Scientist: The target is a toxin from Actinomycetes, possibly just one domain of it, and the binder is a 94-residue helical miniprotein.

Target sequence: MAKVKDSIDVNQSPEDAWAHVLDLSRYGEWLTLHDGWRSELPSPDEIQKGTKVSSVIAAKNAKLRFDWVVDEFDPARRVDLKGDGKGGVTVTLTLTVEPAKSGSKVGLEVNLTGSPMMSLIIRSTAKILKGEINQSLKNFRDLYSRP

Starting binder: SEEEKEVDSLIKGFEGMMELSKAKTSEEQERKLAVVLSYHTPEELEAMKAAGYGTAEERIAAFFQIMEDYGPFVPELVKFLKEERRKLREARAQ

Folding the sequences together gives this model.
Amino acid sequence: MAKVKDSIDVNQSPEDAWAHVLDLSRYGEWLTLHDGWRSELPSPDEIQKGTKVSSVIAAKNAKLRFDWVVDEFDPARRVDLKGDGKGGVTVTLTLTVEPAKSGSKVGLEVNLTGSPMMSLIIRSTAKILKGEINQSLKNFRDLYSRP
Amino acid sequence: SEEEKEVDSLIKGFEGMMELSKAKTSEEQERKLAVVLSYHTPEELEAMKAAGYGTAEERIAAFFQIMEDYGPFVPELVKFLKEERRKLREARAQ
Repeated sequence: MAKVKDSIDVNQSPEDAWAHVLDLSRYGEWLTLHDGWRSELPSPDEIQKGTKVSSVIAAKNAKLRFDWVVDEFDPARRVDLKGDGKGGVTVTLTLTVEPAKSGSKVGLEVNLTGSPMMSLIIRSTAKILKGEINQSLKNFRDLYSRP
Repeated sequence: SEEEKEVDSLIKGFEGMMELSKAKTSEEQERKLAVVLSYHTPEELEAMKAAGYGTAEERIAAFFQIMEDYGPFVPELVKFLKEERRKLREARAQ
């Protein structure tokens, strides 16, 4: 198992930051490695535990499809997307919003679990994700921040 | 540095997995499996046993399935790791 997380302060109210987290249609503008959605997207109001979406993650010449389910949904606070990969790999993508002095603190966490036979892949992917999560949060801040 | 050694070990482990995936005889597969396993921690090796991957045959089959499932992704991991190793070596030289 590998867990990688980071957070960033943003100049957005918790309500606005949460609305942006639920706006799946703009994920390609900030979430690094996101190549695109491969399913019809729910409106933000339709998102709840059990909601399903599909995406492709791209690393240059390699693309991996993930079929996600919303595994936890705590409105205005947290959403977990759980995806199963081949070979018993499970990926959980967690987005959080908390009130903060500057407006909000937006968190992004990736949890990788799988067979012990996958250990080299899991450890290496975690190293990639460390930089990608940080950059994605910076992109999120820059995309939605107002001067 | 410990980080550089970890990155180097991961690179060699993946290069070993790619070589294992090319192996055609049982003798070659077992020899190349030993190389792959040498880049795993004792804790990881024990977890393999506990999860039912205790024999060479079981481990070889699992690594072949991994390369079938994630083969296109493995070269990208290696490329990333080699760039990280390069950066770490440059930082040490300064």

What is the site like?

Colleague: It spans a target helix bearing Leu120, Ile121, Arg123 and Lys127, the preceding loop with Pro116 and Met117, and neighboring strands and loops around Ala62 and Lys86. Every structure and binding outcome we discuss is computed, not measured.

Scientist: Each step mutates the reference, the best binder so far. Is the variant with p.His40Ile, in a loop, and p.Met48Trp, in helix 3, a poorer binder than the start?

Colleague: No, it is predicted to be equivalent, so neither is kept. Ile40 touches target Ser119 but lacks histidine's hydrogen bond to it and contact with Leu120. Trp48 covers target Pro116 and Met117 as methionine does. Binder Glu44 trades its salt bridge to target Arg123 for a hydrogen bond to Ser119.

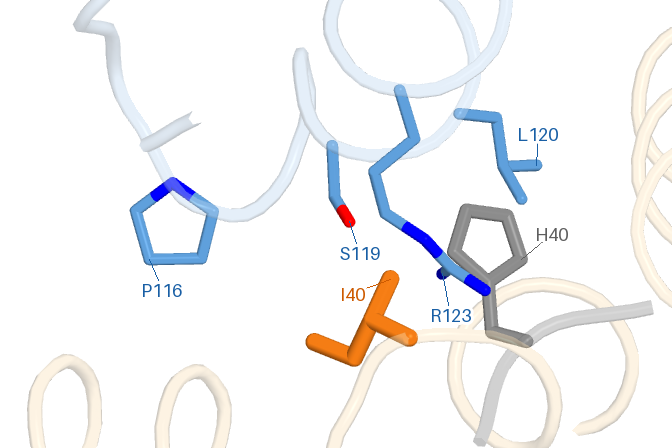
The p.His40Ile site near target Ser119 and Leu120, with the old side chain gray, the new one orange and target residues blue. Each close-up shows one of several predicted models, with close polar atoms joined by dashes; some don't hold up in repeat predictions, and the text doesn't count them.

Scientist: What would you expect from p.Phe73His and p.Glu76Ile, both in helix 4?

Colleague: Probably no change in binding, and the reference stays. Phe73 lies against target Ala59, Ala62 and Leu64. The more polar histidine keeps only Ala62 but hydrogen-bonds to the target's Lys63 backbone, while Ile76 settles on Ala62, which glutamate only grazes. Gains and losses may cancel.

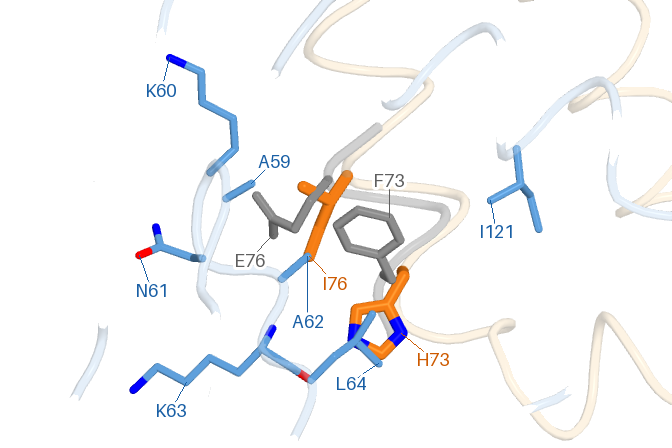
Mutations p.Phe73His and p.Glu76Ile beside target Ala59, Ala62, Lys63 and Leu64.

Scientist: What's the verdict on p.Phe14Leu in helix 1 with p.Asp69Asn in helix 4?

Colleague: Favorable: stronger predicted binding, making this the new reference. Leu14 keeps target Leu120 and Ile121 but gives up Ser124, and binder Met17 now reaches both hydrophobic residues, perhaps because leucine leaves it room. Asn69 rests against target Lys86 as aspartate does, without the charge. Neither mutation can be credited alone.

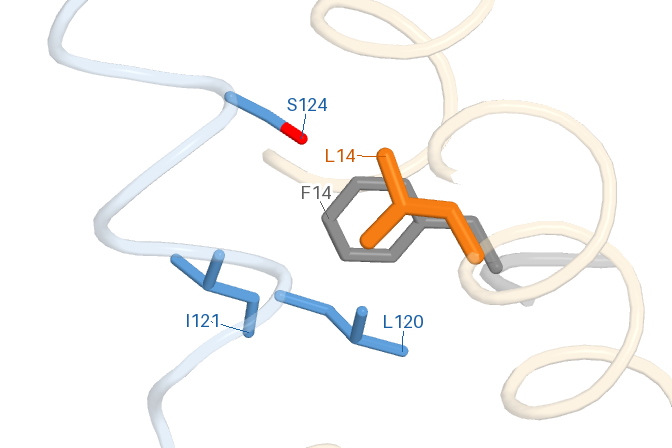
Mutation p.Phe14Leu facing target Leu120, Ile121 and Ser124.

Scientist: What's the effect of p.Ala47Tyr in helix 3 with p.Arg59Met in helix 4?

Colleague: Neutral, by prediction, so both are dropped. Position 47 still meets target Pro116 despite its added ring, and position 59 still meets target Met117. Methionine can plausibly supply the same nonpolar surface as arginine's long stem.

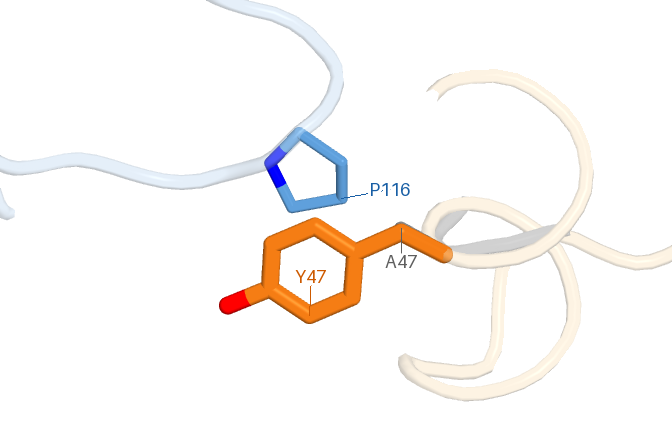
Mutation p.Ala47Tyr next to target Pro116.

Scientist: Do p.Met17Ser in helix 1 and p.Glu44Phe in helix 3 improve recognition?

Colleague: No, predicted recognition worsens, and the reference holds. Small, polar Ser17 hardly reaches target Leu120 and loses Ile121. Phe44 lies against target Pro116 and Ser119 but cannot replace glutamate's salt bridge to Arg123. Either loss could be responsible.

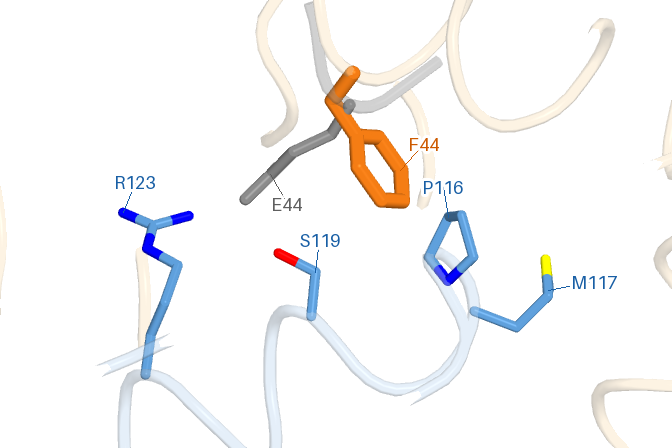
Mutation p.Glu44Phe among target Pro116, Ser119 and Arg123.

Scientist: Does p.Glu6Asn in helix 1, together with p.Arg59Ile, make a poorer binder?

Colleague: No, an equivalent one in the predictions, and neither is retained. Glu6 forms a salt bridge with target Lys127, whereas neutral Asn6 makes no lasting contact, so that charge pair looks dispensable. Ile59 takes over arginine's contact with target Met117.

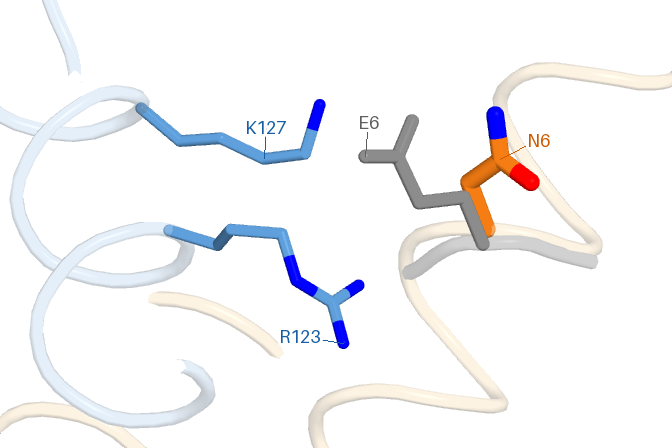
Mutation p.Glu6Asn near target Arg123 and Lys127.

Scientist: What should p.Glu6Ser, with p.Phe80Trp in helix 4, do to binding strength?

Colleague: Probably nothing, so the reference is unchanged. Ser6 replaces the salt bridge to target Lys127 with a hydrogen bond. The larger Trp80 ring keeps target Ile128, leaves Lys127 and reaches Leu33, Ala59 and Lys60, with no evident net benefit.

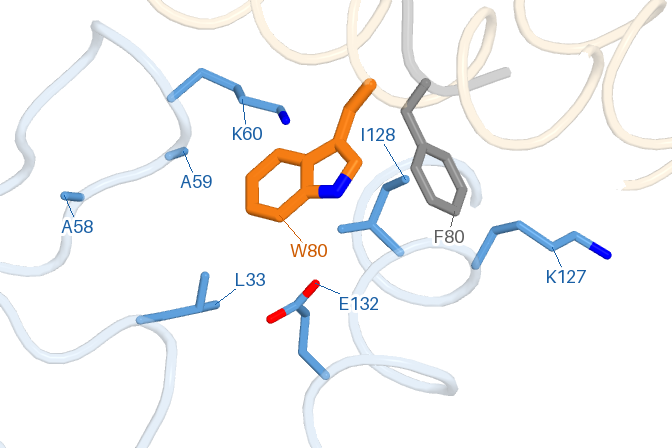
Mutation p.Phe80Trp amid target Leu33, Ala59, Lys60, Lys127 and Ile128.

Scientist: And the verdict on p.Phe73Leu and p.Pro75Val, both in helix 4?

Colleague: Favorable: binding is predicted to strengthen, and this becomes the reference. Phe73 touches target Ala59, Ala62, Leu64 and Ile121, while leucine keeps just Ala62. Binder Pro72 and Glu76 gain contacts with target Ala62 and Lys60, respectively. Position 75 has no stable target contact either way. Removing proline restores a backbone NH and might let the helix sit better, but the contacts alone don't explain the gain.

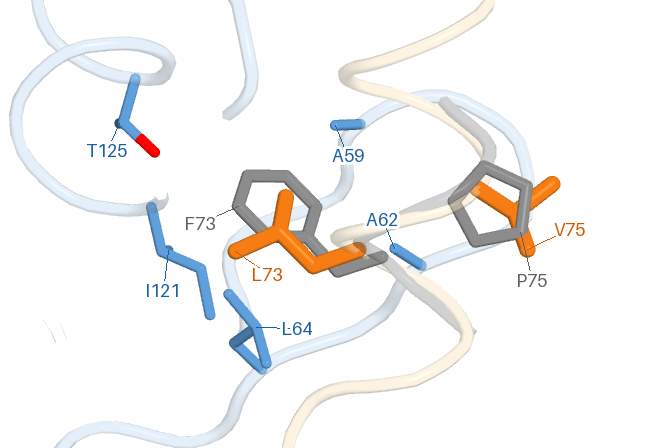
Mutations p.Phe73Leu and p.Pro75Val, with target Ala59, Ala62, Leu64 and Ile121.

Scientist: What's the effect of p.Glu44Phe paired with p.Glu76Pro?

Colleague: Negative, in the predictions, so both are discarded. Phe44 again gains target Pro116 and forfeits the Arg123 salt bridge, and binder Tyr39 loses its backbone hydrogen bond to that arginine. Pro76 keeps target Lys60 but loses glutamate's hydrogen bond to Asn61, and may strain helix 4. Suspicion falls on Phe44, though it is never tested alone.

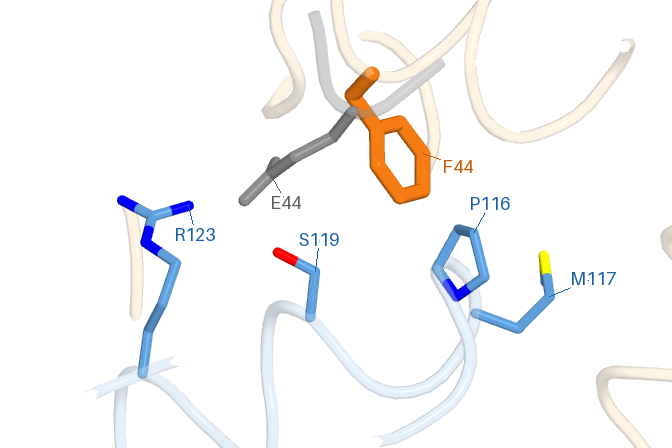
Mutation p.Glu44Phe beside target Pro116, Ser119 and Arg123.

Scientist: Is recognition improved by p.Ala47Gly, with p.Leu81Trp in helix 4?

Colleague: No, it is predicted to be far worse, and the reference stands. Gly47 nearly loses alanine's contact with target Pro116. Leu81 only brushes target Ser124 and Lys127, whereas Trp81 presses on Ile128. The whole binder shifts, and its Glu6 and Val7 leave target Lys127. The bulky ring may displace it, glycine may loosen helix 3, or both.

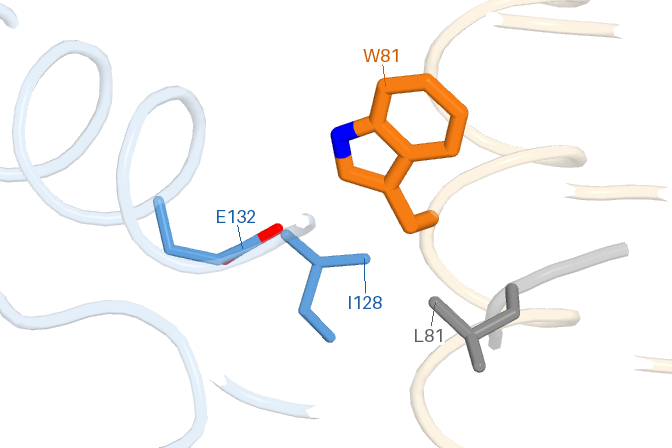
Mutation p.Leu81Trp near target Ile128 and Glu132, with the old binder overlaid on the new pose.

Scientist: Is the variant with p.Leu10Ser in helix 1 and p.His40Lys a poorer binder?

Colleague: No, it is computed to be comparable, and it isn't adopted. Ser10 gives up leucine's packing against target Arg123 and Lys127. Lys40 loses histidine's hydrogen bond to target Ser119 and only skims Leu120. Neither original side chain appears essential.

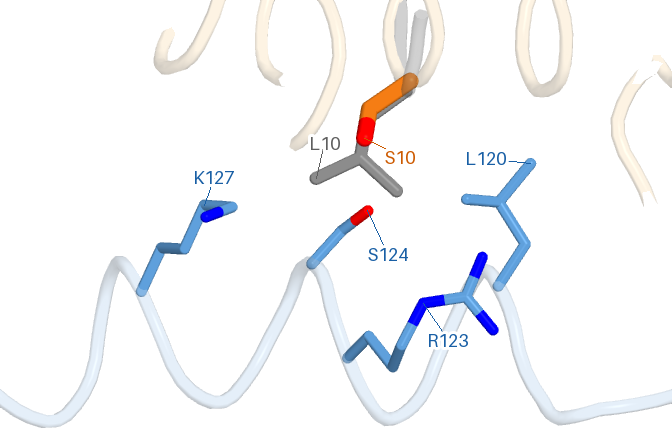
Mutation p.Leu10Ser opposite target Leu120, Arg123, Ser124 and Lys127.

Scientist: What do you expect from p.Val7Tyr and p.Leu10Trp, both in helix 1?

Colleague: Probably no difference in binding, so we keep the reference. Tyr7 meets target Lys127 as valine does, and Trp10 adds Ser124 to leucine's Arg123 and Lys127. Those long, flexible target side chains may accommodate neighbors of many sizes.

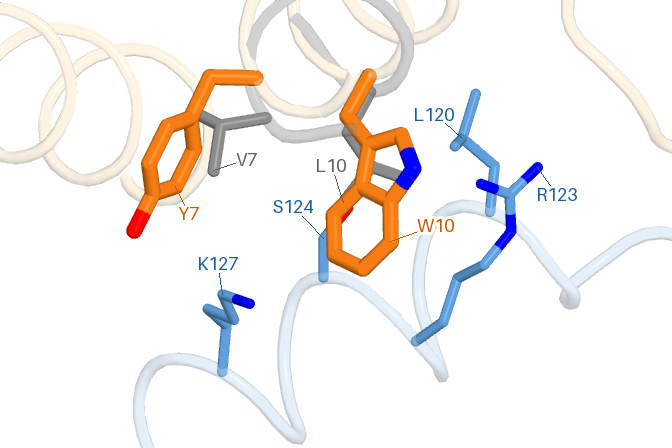
Mutations p.Val7Tyr and p.Leu10Trp along target Arg123, Ser124 and Lys127.

Scientist: What's the verdict on p.Met48Ile with p.Leu73Phe?

Colleague: Indifferent: no real predicted change, and neither carries forward. Ile48 preserves the contacts with target Pro116 and Met117. The restored Phe73 spreads from target Ala62 to Ala59, Leu64, Ile121 and Thr125. Since its return has no clear cost, the earlier gain may owe more to Val75, although the accompanying Ile48 clouds that inference.

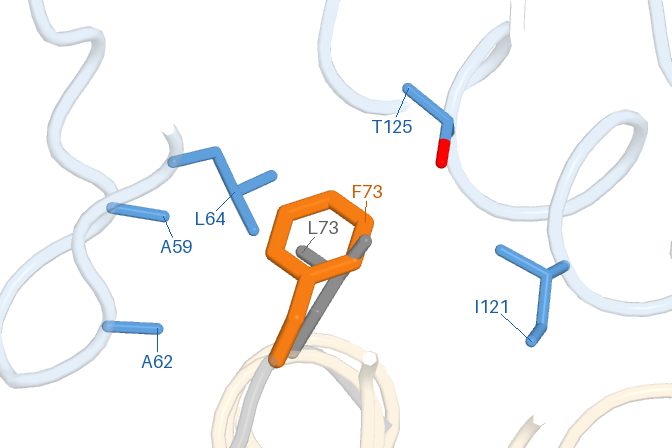
Mutation p.Leu73Phe against target Ala59, Ala62, Leu64, Ile121 and Thr125.

Scientist: A verdict on the effect of p.His40Phe, with p.Pro72Asp in helix 4?

Colleague: Neutral, as modelled, leaving the reference in place. Phe40 cannot hydrogen-bond to target Ser119 as histidine does, but lies against it, Met117 and Leu120. Asp72 touches target Ala62 just as proline does, so a charge seems tolerated there.

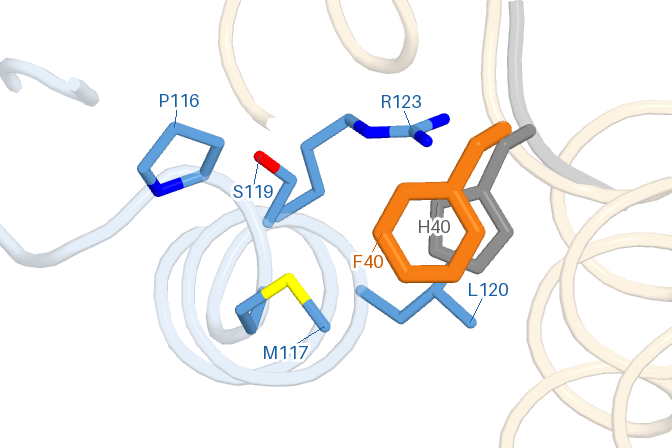
Mutation p.His40Phe by target Met117, Ser119 and Leu120.

Scientist: Do p.Met17Ala and p.Pro72Met improve recognition?

Colleague: No, predicted recognition is unaffected, and both are set aside. Ala17 loses methionine's contacts with target Leu120 and Ile121, while Met72 keeps Ala62 and adds Asn61. Unless these offset each other, Met17 is dispensable, which points further toward Phe44 in the earlier pairing with Ser17.

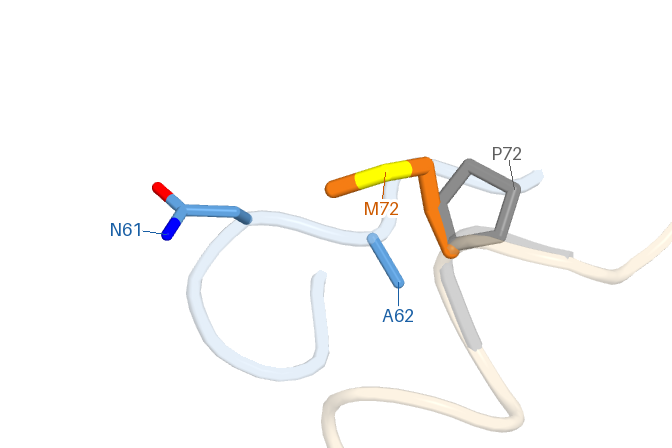
Mutation p.Pro72Met beside target Asn61 and Ala62.

Scientist: Does p.Glu44Tyr, with p.Tyr70Ser in helix 4, give a poorer binder?

Colleague: Yes, a poorer one by prediction, so neither is kept. Tyr44 retains target Ser119 but loses the Arg123 salt bridge. Tyr70 nestles among target Leu64, Lys86, Val89 and Met118 and hydrogen-bonds to the Lys86 backbone. Serine is too short to do either, so both mutations are plausible causes.

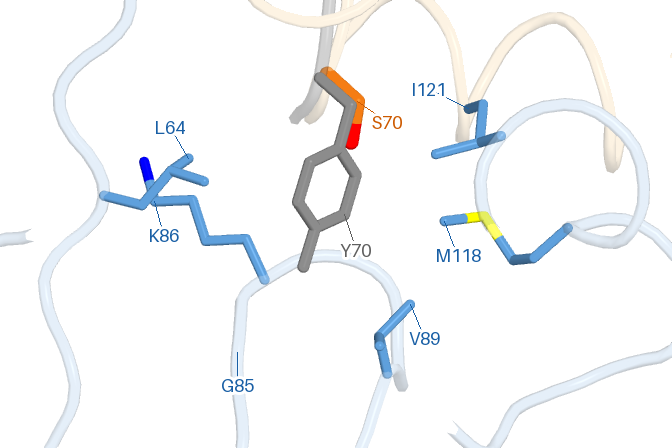
Mutation p.Tyr70Ser facing target Leu64, Lys86, Val89 and Met118.

Scientist: Which design comes out best overall?

Colleague: The one carrying p.Phe14Leu, p.Asp69Asn, p.Phe73Leu and p.Pro75Val. It is predicted to bind far better than the start, with a confidently modelled interface.

Its sequence: SEEEKEVDSLIKGLEGMMELSKAKTSEEQERKLAVVLSYHTPEELEAMKAAGYGTAEERIAAFFQIMENYGPLVVELVKFLKEERRKLREARAQ

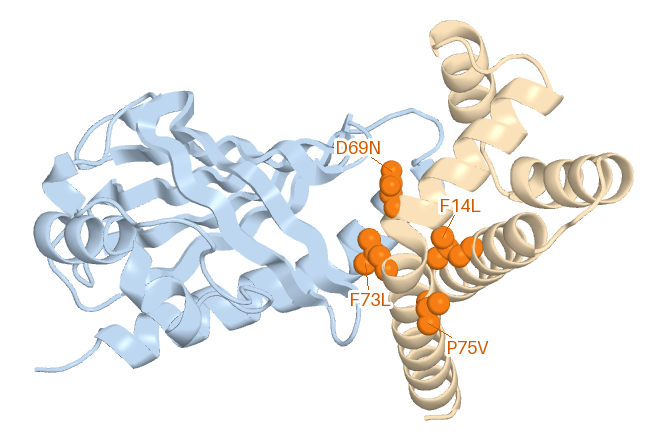
The final complex, with the target pale blue, the binder pale orange and side chains differing from the start as orange spheres.

Scientist: So what does this target want from a binder?

Colleague: The predictions favor a largely nonpolar face. Binder Leu14 and Leu77 meet the target helix around Ile121, while Met48, Phe63 and Ile66 surround target Met117, although positions 63, 66 and 77 go untested. Tyr70 supplies both a ring and a hydrogen bond near target Lys86. The favored pairs are Leu14 with Asn69, and Leu73 with Val75, though phenylalanine also seems to serve at 73.

They also favor keeping Glu44 opposite target Arg123. Every variant with an aromatic there fares worse, but each has another mutation, and the salt bridge disappears in the first step without penalty, so it may not be the whole explanation. Binder positions 6, 7, 10, 40, 59 and 72 look permissive, and extra contacts there bring no clear predicted gain. Besides aromatics at 44, avoid Gly47 with Trp81 above all, and be wary of serine at 17 or 70 and proline at 76.